# Mutating a minibinder against a DUF2947 protein

The target was a DUF2947 domain-containing protein from Gammaproteobacteria.

Target sequence: MKYLNLEDFDRAWIFRHKDLPLSEDVKAAIKPYTETVSNQLWNQYISQQSGHSSQFGSGDWPSRGSVWSDKGDWQQAWDSERNDLPSIILEHLDWDDNTNVLFFYDSDRVIETSWKVFKLSWKNFLFFDDGPILMGKKRKQVVQFLQNGHFSVGKLPEK

Starting binder: MEVPPPLRFLRDLRQRYQSRLLAALADIGDRDERTARYHRVSRRLDREMAEDLRRHDAREDERRR

Co-folded model of the target and the binder:
């Protein structure tokens, strides 16, 4: 009830492409939430007033410059044959492999997985690159991927 | 920079459809209308992108026979 089966997620096809192959164990660890739970998580962690990053305004924390501490280029890494995330991201997200992570596409689409699985599958996740946000459960570090091929790393604001 | 041929199609497909999504949201002043439009258009474009990929893969499979 909390999760969709991956095959019922409307973007699931990004994880099945033969040119970005993922093992069955990796796919089994990719857990999209239902739309209702995705809305709840989006409202809790991202925004109560915007449904997608293209709509963030001054009242939304991702629009605050003080959140973001560094930036870099993800497109160059995505285009390469290597599967490593950019080093700025790996250094910023110094999480154990078993850390649970949330990947926010929009208010209807949130995926839970592990940090290990995200590192193996990040190129698949970024088929949709229009501002998705990655964060760890119970962690302060955050990354936003931008359509221009750049990313920003930062920390959630204090409450 | 030279993108490996299988990744080039995927990158180009992604860029084309995401650009269409952003263009479809231009000039909508009302925030609730933009959010509703985003969800409607993104679902339609997601389906179109998946179908384009399926057709591309089918053509590549035929070429390899």
């Amino acid at each position: 009830m909390k999760y969709l089966n991956l095959e019922d997620f409307d973007r699931a096809w990004i994880f099945r492409h033969k040119d970005l192959p993922l093992s069955e164990d990796v796919k089994a660890a990719i857990k999209p939430y239902t739309e209702t739970v995705s809305n709840q998580l989006w409202n809790q962690y991202i925004s109560q007033q915007s449904g997608h990053s293209s709509q963030f305004g001054s009242g939304d924390w991702p629009s605050r410059g003080s959140v973001w501490s560094d930036k870099g280029d993800w497109q160059q890494a995505w285009d390469s044959e290597r599967n490593d995330l950019p080093s700025i991201i790996l250094e910023h997200l110094d999480w154990d492999d078993n850390t649970n992570v949330l990947f926010f596409y929009d208010s209807d689409r949130v995926i839970e997985t592990s940090w290990k699985v995200f590192k193996l599958s990040w190129k698949n996740f970024l088929f949709f690159d229009d501002g998705p946000i990655l964060m760890g459960k119970k962690r302060k570090q955050v990354v936003q991927f931008l359509q221009n091929g750049h990313f920003s790393v930062g920390k959630l604001p204090e409450k | 920079m030279e993108v490996p041929p299988p990744l080039r199609f995927l990158r180009d497909l992604r860029q084309r459809y995401q650009s269409r999504l952003l263009a479809a949201l231009a000039d909508i002043g009302d925030r609730d209308e933009r959010t509703a439009r985003y969800h409607r258009v993104s679902r339609r474009l997601d389906r179109e992108m998946a179908e384009d990929l399926r057709r591309h893969d089918a053509r590549e499979d035929e070429r390899r026979r």

All structures and binding effects described here were predicted by a model, and none was measured in a laboratory.

1. R14L replaced a first-helix arginine that lay against target W74 and F127, hydrogen-bonded to Q75 and formed a salt bridge with D129. The mutation was predicted to weaken binding greatly, and the starting design remained the current lead. The variant could not be placed reliably, perhaps because leucine offered nothing to the site's polar groups.

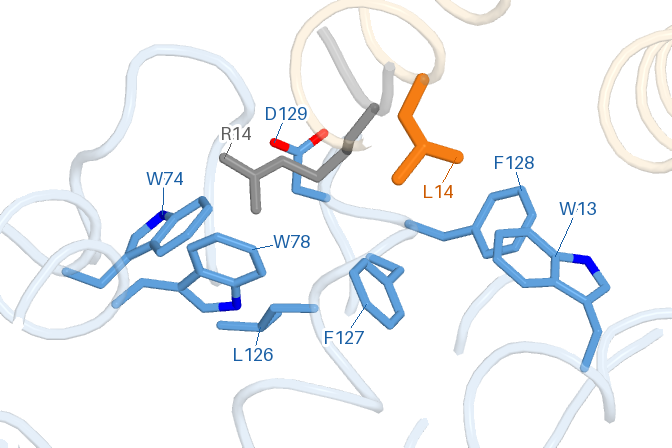
R14L is shown with the old side chain gray, the new one orange, and target residues including W74, F127 and D129 blue. Throughout, dashed lines are the polar contacts of just the one model drawn; only those that persist from model to model count as bonds in the text.

2. R14Q, Q18R and M49L changed that arginine, a glutamine touching target D130 and Q147, and a second-helix methionine against target W13 and F128. Modelling suggested essentially unchanged binding, and none was kept. Binder Q14 hydrogen-bonded to target Q75 and the L126 backbone, while L49 met target F127. Binder R18 took over the salt bridge to target D129, possibly offsetting losses.

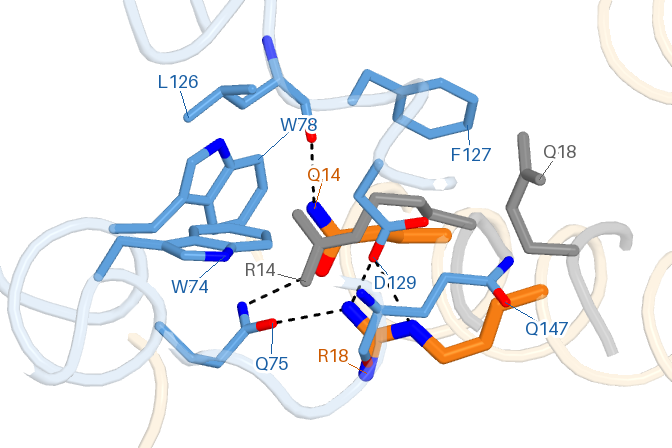
R14Q and Q18R are shown near target Q75, L126, D129 and Q147.

3. R34E, S42Q and L53H altered second-helix residues that respectively touched target Q55, grazed R11 and R109, and rested on W13 and H17. This variant was predicted to bind far worse. Binder Q42 and H53 gained hydrogen bonds to target R109 and H17, but binder D57 lost its own to H17, and binder R31 left target Q49. No single culprit could be identified.

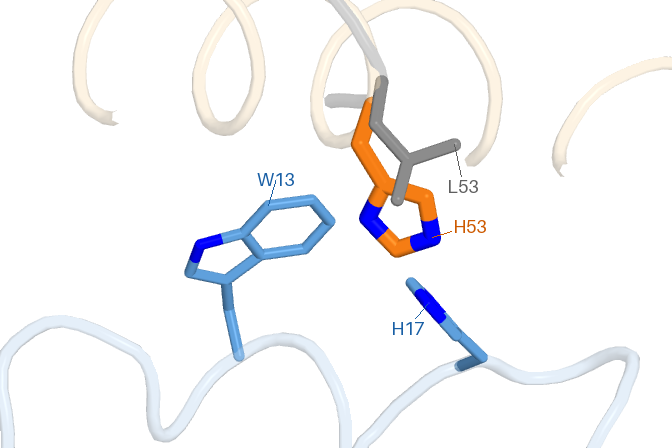
L53H is shown beside target W13 and H17.

4. Q18R alone changed the glutamine lying against target D130 and Q147. It strengthened predicted binding, and this design became the current lead. The arginine kept both neighbours, and binder R14 gained a hydrogen bond to the target L126 backbone. A positive charge probably suited the target's acidic D129 and D130.

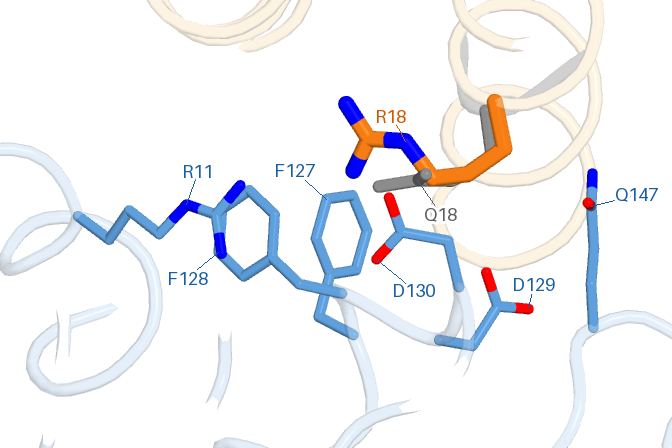
Q18R is shown near target D129, D130 and Q147.

5. V3Y, H39G and S42Q replaced a loop valine on target D79, a histidine touching target D106 and hydrogen-bonding to S107 and D108, and a serine near target R109. The calculation suggested far poorer binding and gave no dependable arrangement. Glycine removed a well-connected side chain and may have loosened the helix, though it was not tested alone.

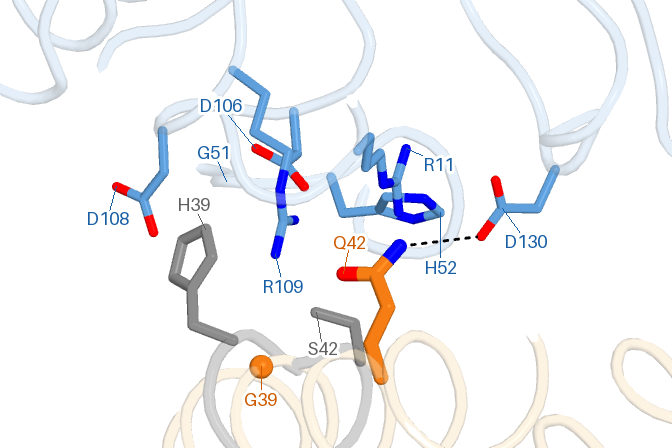
H39G and S42Q are shown near target D106, D108 and R109.

6. R14P, T35F and A50L changed the arginine paired with target D129, a threonine skimming target S50, G51 and Q55, and an alanine on target W13. The design was expected to bind much worse. Binder F35 reached target G51 and S107, L50 stayed on target W13, and P14 retained only target F127. Proline offered no polar bonds and may have distorted the first helix.

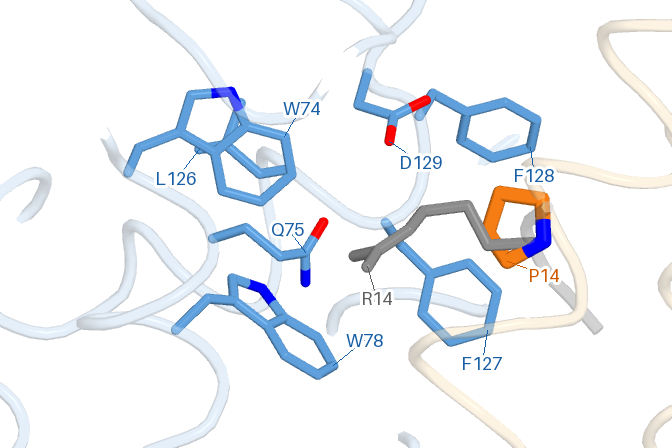
R14P is shown near target Q75, F127 and D129.

7. L10Y, R18S and R31K replaced a leucine on target L20 and F127, an arginine on target D130 and Q147, and another on target Q49. Together they sharply weakened predicted binding. Binder Y10 and S18 hydrogen-bonded to target H17 and D129 respectively, while K31 scarcely reached target Q49. Losing the charge at position 18 may have contributed, but the contacts did not explain so large a drop.

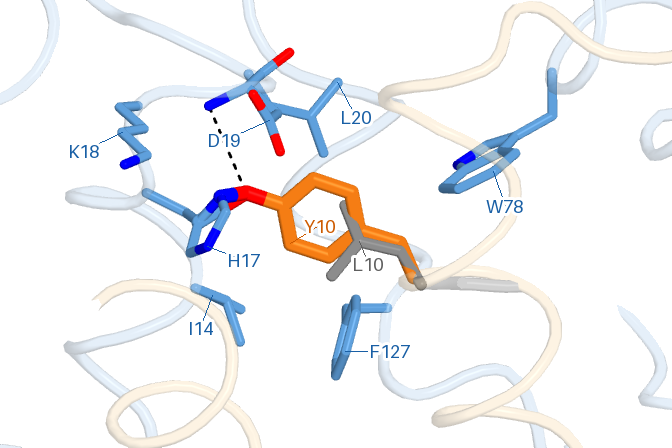
L10Y is shown near target H17, D19, L20 and F127.

8. M49L alone changed the methionine nestled among target W13, F127 and F128. Modelling indicated much poorer binding. Leucine kept the first two contacts but lost target F128, which binder Y17 now touched. Methionine's longer, flexible side chain probably fitted this aromatic cluster better than a branched one, a difference that the accompanying mutations may have masked in design 2.

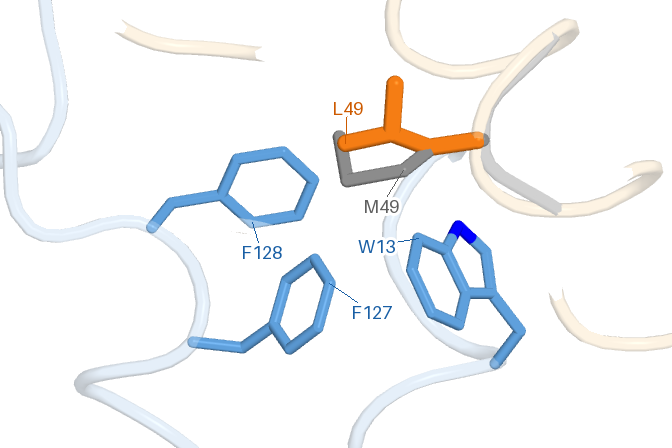
M49L is shown among target W13, F127 and F128.

9. P6H and R34W, at residues touching target D19 and Q55 respectively, were combined with M49L in the aromatic cluster. The variant was computed to bind far worse, and its position on the target was uncertain. M49L alone could have accounted for this, so little was learned about its companions.

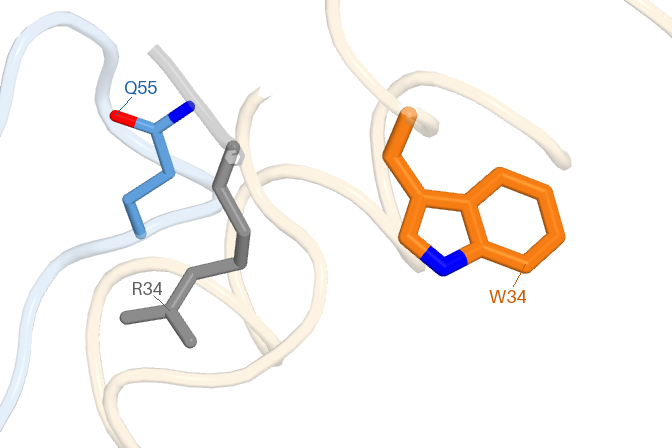
R34W is shown beside target Q55, with the variant laid onto the earlier design's pose.

10. T35H, D46W and L53N changed the threonine near target Q55, an aspartate salt-bridged to target R11 and R109 but close to D10, and the leucine on target W13 and H17. They greatly weakened modelled binding. Binder H35 made little contact, W46 leaned on target R11 and F128, and N53 hydrogen-bonded to target H17 as binder D57 let go. Bulk at position 46 or reduced hydrophobic contact at 53 may have been responsible.

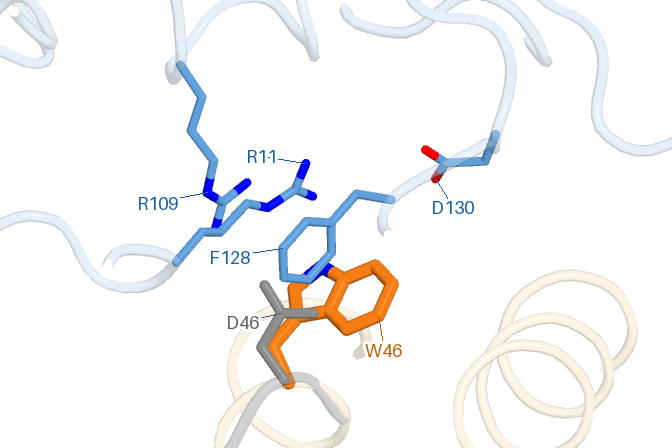
D46W is shown near target R11, R109 and F128.

11. P6H, L22R and D46N replaced the proline on target D19, a leucine on target Q147, and the aspartate amid target D10, R11 and R109. The prediction was better binding, and all three joined Q18R in the current lead. Binder H6 stayed on target D19, while R22 only brushed target Q147. Binder N46 exchanged its salt bridges for hydrogen bonds to target W13 and the D10 backbone. Relieving repulsion from target D10 was a plausible reason, although D46N was never isolated.

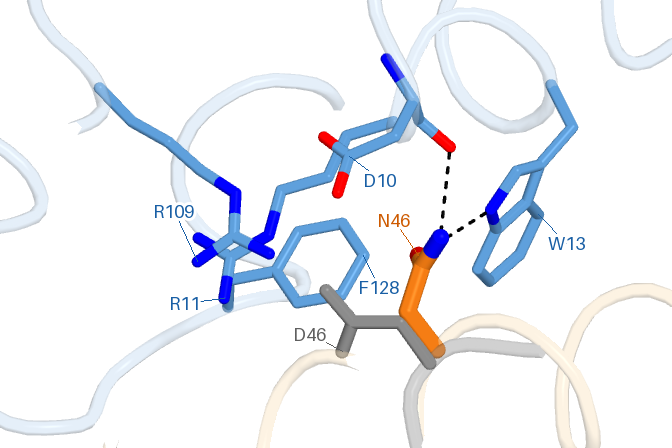
D46N is shown near target D10, R11, W13 and R109.

12. V3I, V41A and M49L changed the valine on target D79, a valine with no lasting target contact, and the methionine in the aromatic cluster. This variant was predicted to bind worse. Binder I3 hardly reached target D79, L49 again missed target F128, and binder D57 lost its bonds to target H17 and K18. The result was consistent with a preference for methionine at 49.

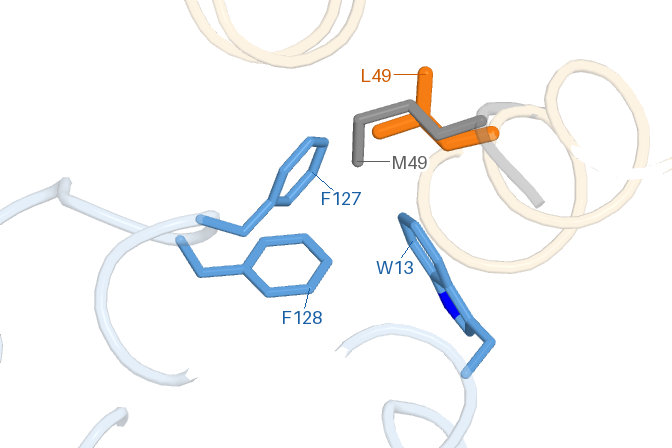
M49L is shown against target W13, F127 and F128.

13. R18K replaced an arginine that by now paired with target D129 and hydrogen-bonded to Q75 and the Q147 backbone. It left predicted binding about as it was and was not adopted. Lysine kept the bonds to target D129 and Q147 but not Q75, suggesting that a long, positive side chain was enough.

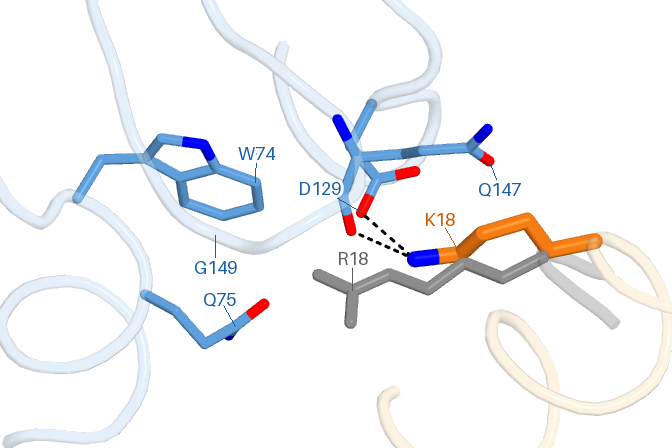
R18K is shown near target Q75, D129 and Q147.

14. V3I alone enlarged the loop valine resting on target D79. Modelling suggested similar binding, so valine stayed. Isoleucine made the same contact, and its extra carbon apparently found little to do.

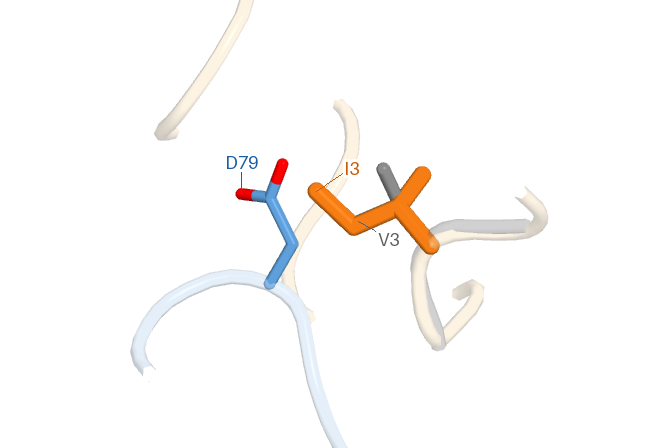
V3I is shown beside target D79.

15. H6N, M49H and A50L changed the histidine on target D19, the methionine in the aromatic cluster, and the alanine on target W13. The design was expected to bind worse. Binder N6 nearly lost target D19, L50 held target W13, and H49 touched only target F127. Thinner coverage of the target's rings was again a likely contributor.

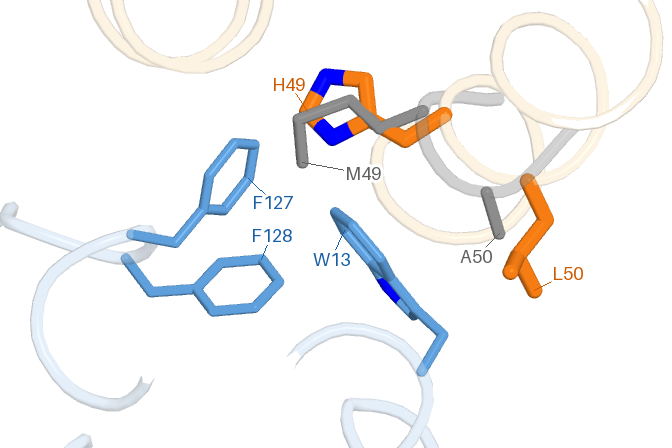
M49H and A50L are shown with target W13, F127 and F128.

16. P4K, R14V and Q15E replaced a proline along target D79, S80 and E81, the arginine now bridging target D79 and D129, and a glutamine grazing target Q75. They markedly weakened computed binding. Binder K4 gained a salt bridge to target E81, but V14 and E15 scarcely met the target. Valine was probably too short and nonpolar for its site.

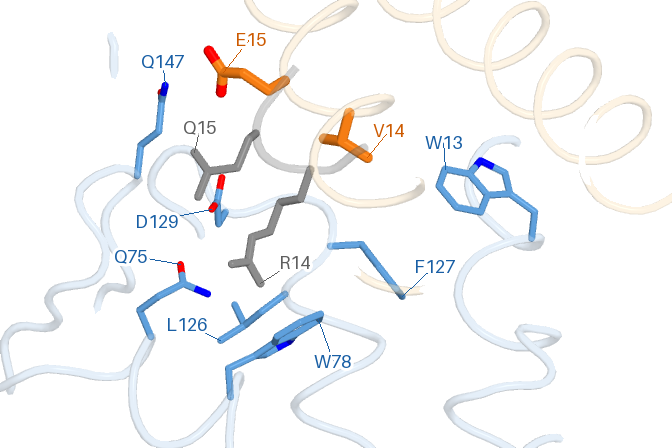
R14V and Q15E are shown near target Q75, F127, D129 and Q147.

17. E2K, R18K and Y38M changed a glutamate skimming target D79, the arginine bonded to target Q75, D129 and Q147, and a tyrosine that lay on target H52 and hydrogen-bonded to D106. The calculation pointed to far poorer binding. Binder K2 stayed peripheral, and M38 kept both neighbours but lost the hydrogen bond. Since R18K alone had been tolerated, suspicion fell on the missing tyrosine, without clearing E2K.

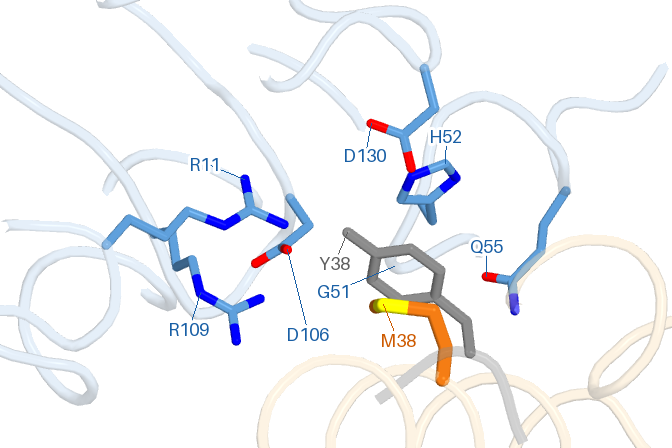
Y38M is shown near target H52 and D106.

18. R14Q alone replaced the arginine that lay against target W74, W78 and F127 and paired with D79 and D129. The variant was predicted to bind much the same, and the current lead stood. Glutamine hydrogen-bonded to target Q75 and the L126 backbone, while binder R11 gained contacts with target Q75, W78 and D79. These apparently made up for the salt bridges.

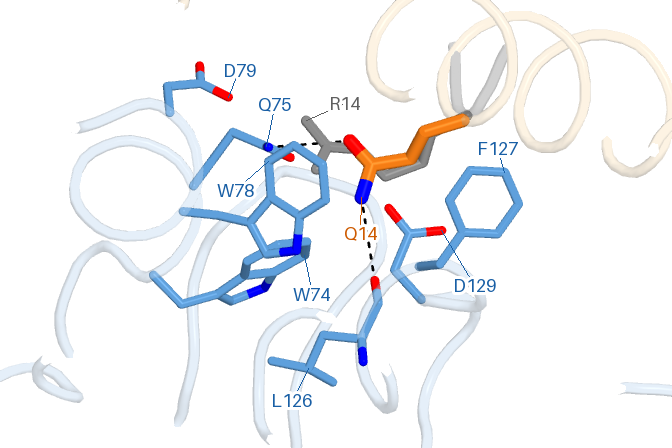
R14Q is shown near target Q75, D79, L126 and D129.

19. P4K, R14S and M49W changed the proline along target D79 to E81, that same arginine, and the methionine among target W13, F127 and F128. They severely weakened predicted binding, leaving no trustworthy complex to inspect. Serine may have been too short and tryptophan too bulky, but their effects could not be separated.

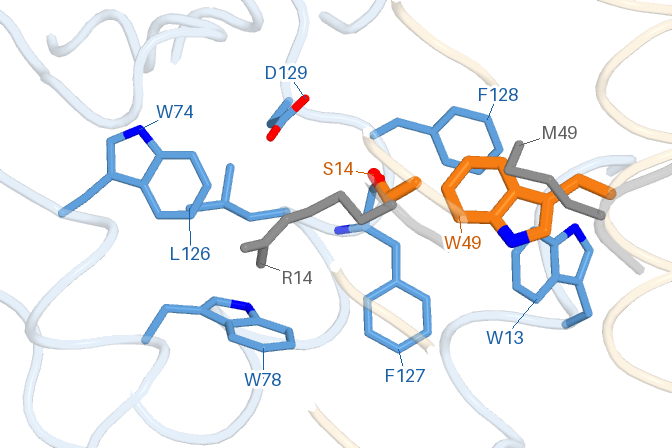
R14S and M49W are shown near target W13, F127, F128 and D129.

The best overall was design 11, which carried P6H, Q18R, L22R and D46N and was predicted to bind far better than the start.

Final binder: MEVPPHLRFLRDLRQRYRSRLRAALADIGDRDERTARYHRVSRRLNREMAEDLRRHDAREDERRR

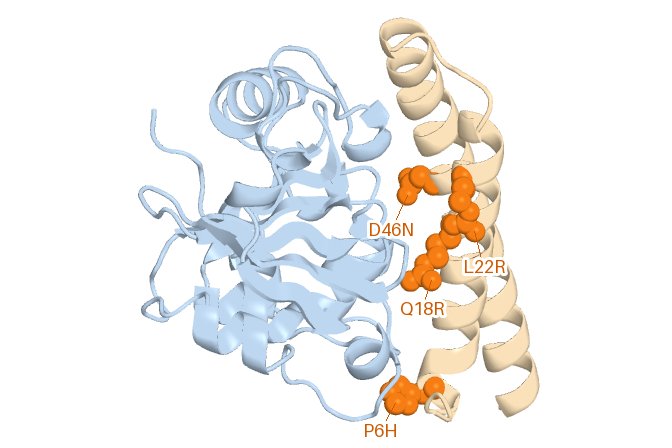
The final complex is shown with the target pale blue, the binder pale orange, and side chains that differ from the start as orange spheres.

The predictions favored a binder that covered the target's aromatic W13, F127 and F128 with hydrophobic side chains and placed polar partners around them. Methionine at 49 had the clearest support among the hydrophobic residues, with binder L10, L13, A50 and L53 completing that surface. Position 14 called for a long hydrogen-bonding side chain, arginine or glutamine, and position 18 for a positive one, arginine or lysine, facing target D129. Less directly, combined mutations favored a neutral asparagine at 46 and keeping binder Y38 and H39 against target D106 to D108.

The predictions argued against short or nonpolar residues at 14 and against leucine at 49. Designs containing histidine or tryptophan at 49, glycine at 39, tryptophan at 46 or a polar residue at 53 also fared poorly, although other mutations always accompanied those choices.